Shaping a minibinder against a Bacteroidales glycosyltransferase

A phenylalanine sits among isoleucines on the last helix of our target, a PssE/Cps14G family polysaccharide biosynthesis glycosyltransferase from Bacteroidales. Against it lies an 89-residue minibinder. Every structure and binding effect described here is computed, not measured.

The target sequence: MIFITVGTQPQLFKRLFDEIVRLVENGTIMDDIVAQTGFNSVNSDKIKTFDFIPSQQLLEYVNKADLIVSHGGTGSIIPALKLGKKVIGIPRLSKFGEHINDHQMDLINQLSAEGFIIPIYDIKELGPKIIESINFVPKKFVSGQSEIISKISEFINNN

The starting binder: MTKKELINEFKERIKVLKGVEKEVKKDKKKEVKKLIKLVKKGLKKVKKMDLKTEEEVEKGRDKVEDFIMKHLDDKEKKAFRLVRILVFN

In silico complex, binder last:
Amino acid sequence: MIFITVGTQPQLFKRLFDEIVRLVENGTIMDDIVAQTGFNSVNSDKIKTFDFIPSQQLLEYVNKADLIVSHGGTGSIIPALKLGKKVIGIPRLSKFGEHINDHQMDLINQLSAEGFIIPIYDIKELGPKIIESINFVPKKFVSGQSEIISKISEFINNN
Amino acid sequence: MTKKELINEFKERIKVLKGVEKEVKKDKKKEVKKLIKLVKKGLKKVKKMDLKTEEEVEKGRDKVEDFIMKHLDDKEKKAFRLVRILVFN
Repeated sequence: MIFITVGTQPQLFKRLFDEIVRLVENGTIMDDIVAQTGFNSVNSDKIKTFDFIPSQQLLEYVNKADLIVSHGGTGSIIPALKLGKKVIGIPRLSKFGEHINDHQMDLINQLSAEGFIIPIYDIKELGPKIIESINFVPKKFVSGQSEIISKISEFINNN
Repeated sequence: MTKKELINEFKERIKVLKGVEKEVKKDKKKEVKKLIKLVKKGLKKVKKMDLKTEEEVEKGRDKVEDFIMKHLDDKEKKAFRLVRILVFN
């Protein structure tokens, strides 16, 4: 099962859902798909959709998923990483009216550089990256205090 | 998440950054001290906010994090972003 989540922002993330529908309807993606759609309309009976779900229910879907496709929100991505899940991250971009700024790009860039996620910047990459994710092994998310201190210290010393 | 959990998240960030200050190279300690001061100011801001719902708590976190970010240069922003990523409730 693939779980898709786009946060609660009022701006539409249309390019993501248009591409998902295209990939499902043309048979490129055969997995079961569950999507938290926010304000977006999804025109396919092959995708199970919820507009908004509580954080607890969102975490239940994340835990069941084999792959997470997420916008660039920390509240969506970090819980998935803590559960050891594969994440494809797609930043909402201001040039498409998807967000008021491009801060999601900065988060996706940094998470990708650390080896935690697969980034997508061009939506046409989505199909190929879903296939590629089968063999993706995310770097283990750091959870111990001394490990966290060491990782941040190393980052600061080298930058 | 709750306001109490957000307060604890900021307290944990301060604790982690104090550990980072001890481990970094001597020429990097000033940068870390700046981050500690800003996160402490952020904690004070969170404590004063009236945050009752999960949505209000998330928006409050965003406002305080934006306050911190605007006082940082590009390198310092990347360091703080890593703190946000790794020290998250």

Replacements are always in the binder, and the residues they touch are the target's. Each variant is compared with the parent sequence, the best design so far.

What does L to V at position 82 do? This leucine, on binder helix 4, touches target E114, I152 and F155. The modelled interface deteriorates sharply. Valine keeps only F155, probably because it is too short to span the site.

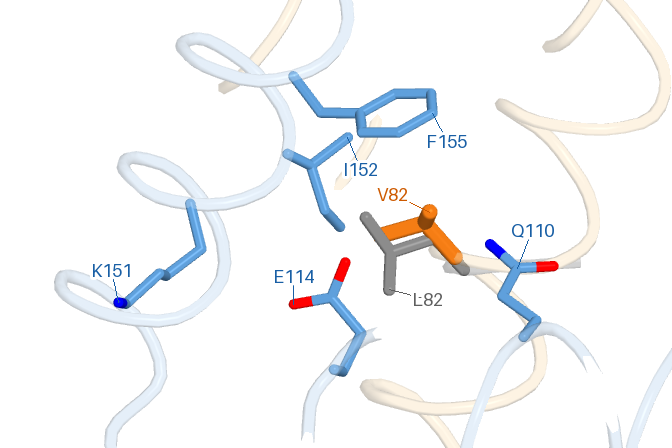
L to V at position 82, with the old side chain gray, the new one orange, and target residues including E114, I152 and F155 blue. Throughout, dashed lines are the polar contacts of just the one model drawn; the discussion ignores those that don't recur across predictions.

What about E to M at position 9, E to K at 21, R to L at 81 and F to P at 88? Neither glutamate has a steady contact. R81 meets D106, L107 and Q110, forming a salt bridge with D106, while the loop residue F88 covers T74, G75, I78 and P79. The set is predicted to be harmless. L81 retains D106 and Q110, and P88 only grazes K82. A new hydrogen bond from binder D66 to H103 may offset the losses.

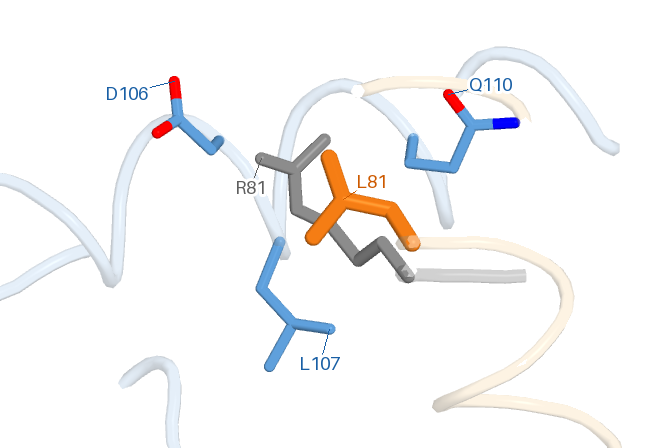
R to L at position 81, beside target D106, L107 and Q110.

Does E to D at position 23 matter? This helix 1 glutamate rests on I149. Predicted binding stays about level. The shorter aspartate hydrogen-bonds to S153 instead, apparently an even trade.

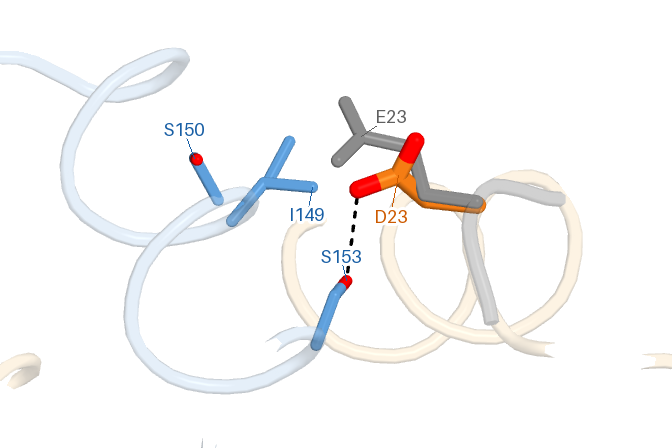
E to D at position 23, near target I149, S150 and S153.

What follows from K to V at position 15, E to K at 55, K to D at 70 and K to R at 78? K15 touches Q145, K78 lies against F155 with its backbone hydrogen-bonded to Q110, and the other two lack steady contacts. The modelled interface improves, and all four replacements enter the parent sequence. R78 keeps the same partners and V15 only skims Q145, so the contacts neither explain the gain nor single out a replacement.

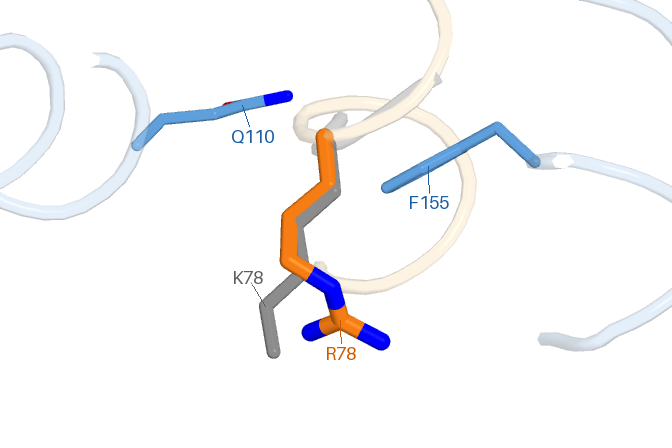
K to R at position 78, with target Q110 and F155.

How does R to M at position 81 fare? The arginine lies along D106, L107 and Q110, hydrogen-bonding to the last. The calculation is about indifferent. Methionine touches all three without that bond, suggesting that the charge is dispensable.

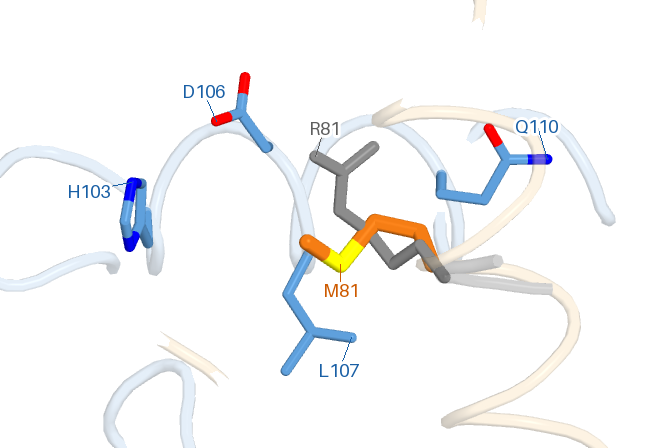
R to M at position 81, among target H103, D106, L107 and Q110.

What if helix 4 takes R to K at position 81, L to F at 82, R to I at 84 and I to L at 85? R81 has its usual partners, L82 meets I152 and F155, R84 brushes T74, and I85 nestles among I78, L107, L111 and F141. This variant is predicted to weaken binding greatly. K81 loses L107, F82 trades I152 for Q110, E114 and K151, I84 settles on T74, and L85 keeps only L111. Poorer filling of the hydrophobic pocket around position 85 is a plausible cause, though not isolated.

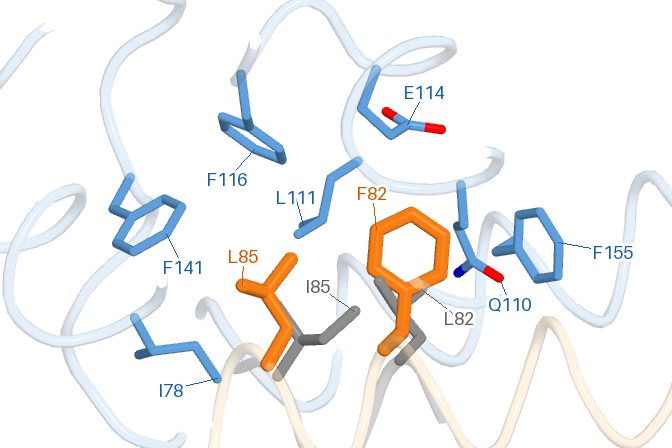
I to L at position 85 and L to F at 82, with target I78, L111, F141 and F155.

And L to M at position 82, where the leucine touches I152 and F155? The replacement is predicted to strengthen binding and joins the parent sequence. Methionine gives up I152, keeps F155 and reaches Q110, E114 and K151. Phenylalanine reaches those same residues, so any advantage may lie in how a slender, flexible chain fits between them.

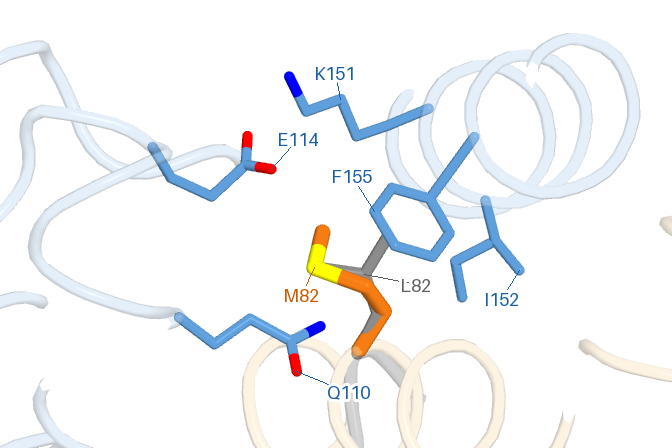
L to M at position 82, amid target Q110, E114, K151, I152 and F155.

With M82 next door, what does R to M at position 81 do? The arginine still contacts D106, L107 and Q110. The replacement is again predicted to be harmless, and is not kept. Methionine preserves that packing, while new contacts from binder D66 and M69 to H103 may balance the lost hydrogen bonds to Q110.

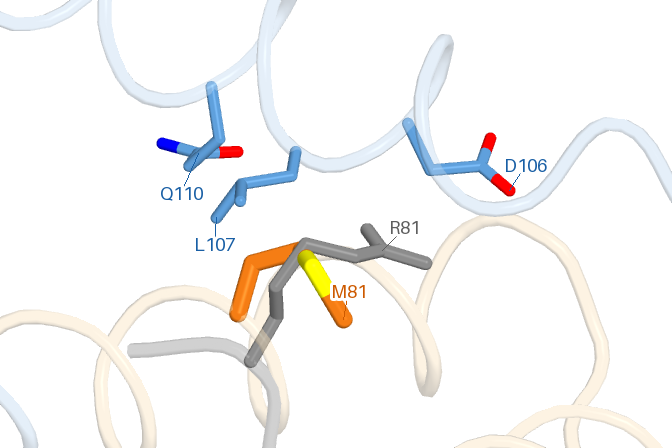
R to M at position 81, against target D106, L107 and Q110.

What comes of V to T at position 15, D to L at 66, R to I at 81 and I to M at 85? V15 and D66 lightly touch Q145 and H103 respectively, R81 bonds to Q110, and I85 fills its pocket. The calculation strongly disfavors the combination. T15 changes little, L66 leans on H103, I81 loses the hydrogen bond, and M85 exchanges L107 and F141 for F116. Since position 81 tolerates other hydrophobic residues, suspicion falls on 85, without proof.

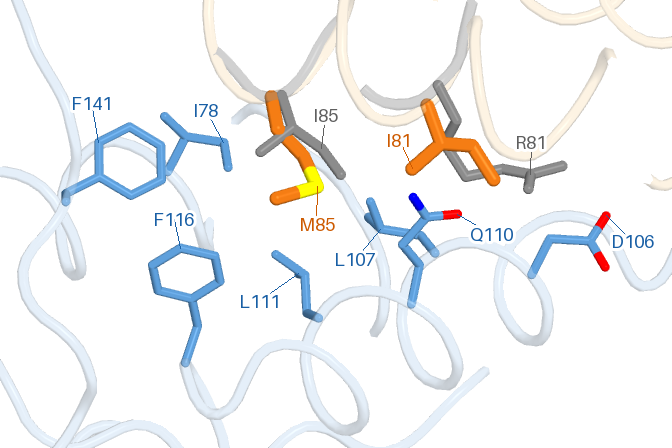
I to M at position 85 and R to I at 81, with target I78, L107, L111, F116 and F141.

Does R to M at position 84 register? The arginine scarcely reaches T74. The modelled interface is essentially unchanged. Methionine's contact is just as faint, as might be expected at the rim of the site.

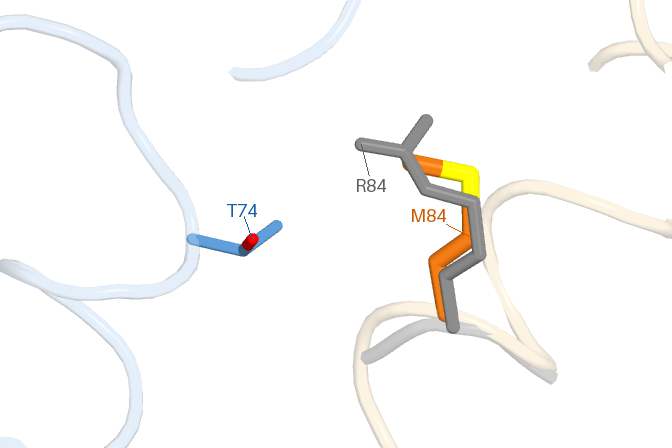
R to M at position 84, near target T74.

How about G to A at position 19, V to I at 20, R to F at 78 and L to Q at 86? G19 grazes I149, V20 touches I149, I152 and S153, R78 meets Q110 and F155, and L86 sits among F141, I148, K151 and I152. Together they are predicted to be very harmful. A19 rests on I149, I20 loses S153, and F78 keeps both partners. Q86 retains only I148, turning toward Q145 and the backbone of S143. A polar amide probably suits this greasy patch poorly, although the other replacements may contribute.

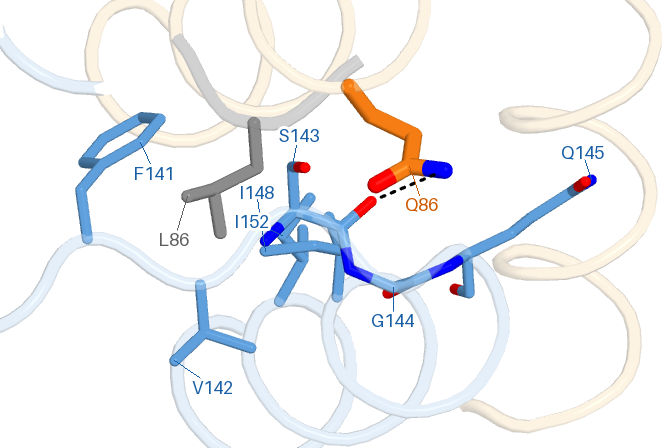
L to Q at position 86, with target F141, S143, Q145, I148 and I152.

What happens with K to V at position 28, E to S at 31, M to E at 82 and F to M at 88? K28 touches I156 and N157 and bonds to the backbone of N159, E31 brushes I156, M82 lies beside E114 and F155, and F88 covers the patch around I78. The variant is heavily disfavored by the calculation. No reliable binding arrangement emerges, so new contacts cannot be read. Repulsion between binder E82 and target E114 is one possible cause.

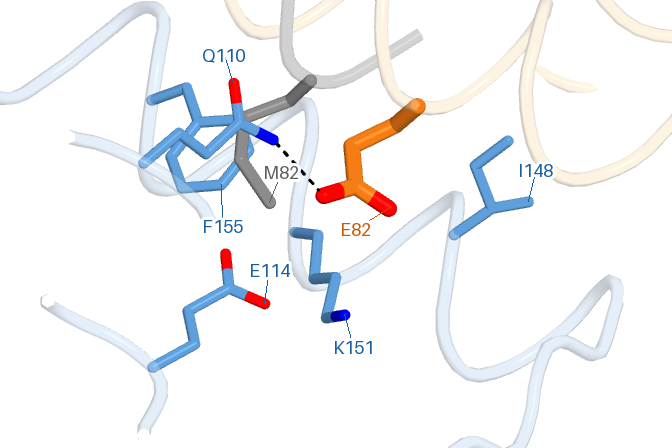
M to E at position 82, with target Q110, E114, K151 and F155.

Where do K to Y at position 75, M to Y at 82, R to N at 84 and F to L at 88 lead? K75 touches N159, M82 spans Q110, E114, K151 and F155, R84 skims T74, and F88 covers its patch. The modelled interface deteriorates badly. Y75 adds a hydrogen bond to the backbone of I156, but Y82 trades Q110 and K151 for I152, N84 has no steady partner, and L88 only brushes T74 and I78. A rigid ring may fit poorly at 82, though its effect cannot be separated from the rest.

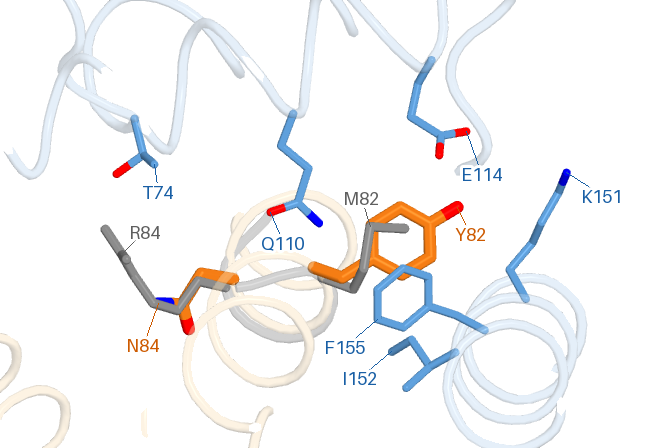
M to Y at position 82 and R to N at 84, with target T74, E114, I152 and F155.

What of E to Q at position 23, where the glutamate rests on I149? The replacement is predicted to be harmless. Glutamine makes the same contact, so charge seems unimportant here.

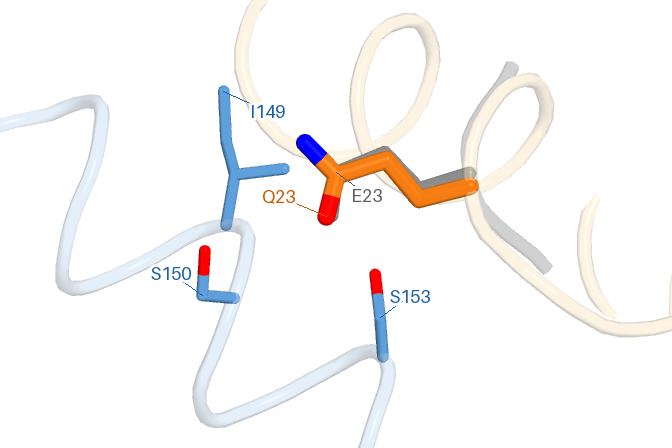
E to Q at position 23, beside target I149, S150 and S153.

How do V to L at position 15, R to L at 78, R to I at 81 and I to V at 85 combine? V15 grazes Q145, both arginines hydrogen-bond to Q110 (R78 through its backbone), and I85 occupies its pocket. The variant is predicted to weaken binding. L15 has no steady contact, both bonds to Q110 vanish, and V85 loses L107. Valine shares isoleucine's branching and keeps the other pocket contacts, perhaps explaining a milder setback than in the variants carrying L85 or M85.

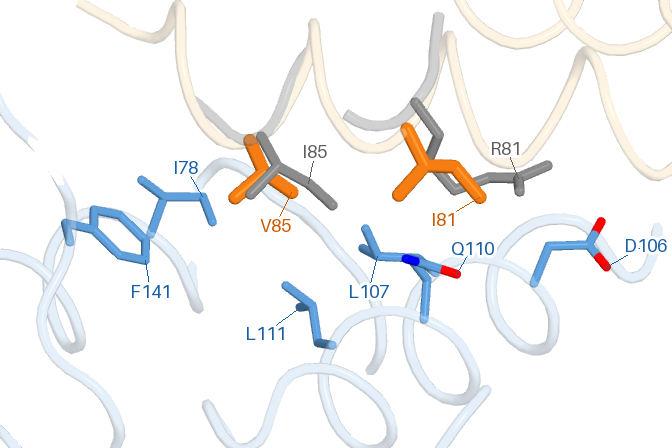
I to V at position 85 and R to I at 81, with target I78, L107, Q110, L111 and F141.

The best design overall is the parent sequence that combines the replacements at positions 15, 55, 70 and 78 with L to M at position 82: MTKKELINEFKERIVVLKGVEKEVKKDKKKEVKKLIKLVKKGLKKVKKMDLKTEKEVEKGRDKVEDFIMDHLDDKEKRAFRMVRILVFN

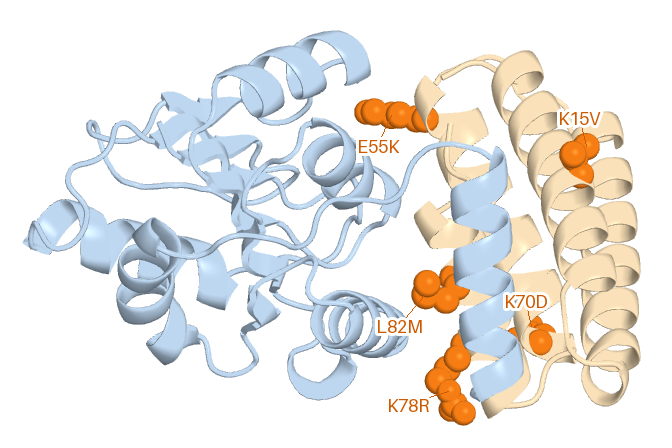
The final complex, with the target pale blue, the binder pale orange and side chains that differ from the start as orange spheres.

For this target, the predictions favor a hydrophobic face on binder helix 4: flexible methionine at 82 against target F155, isoleucine at 85 in the pocket of I78, L107, L111 and F141, and leucine at 86 against I148 and I152. Only the preference at 82 rests on single replacements. Binder V20, V24, V32, A79 and V83 add packing along the target's last helix, while positions 23, 81 and 84 tolerate losing their charge. The predictions argue against valine at 82 and, less certainly, against an aromatic or acidic residue there, a reshaped side chain at 85, or a polar one at 86.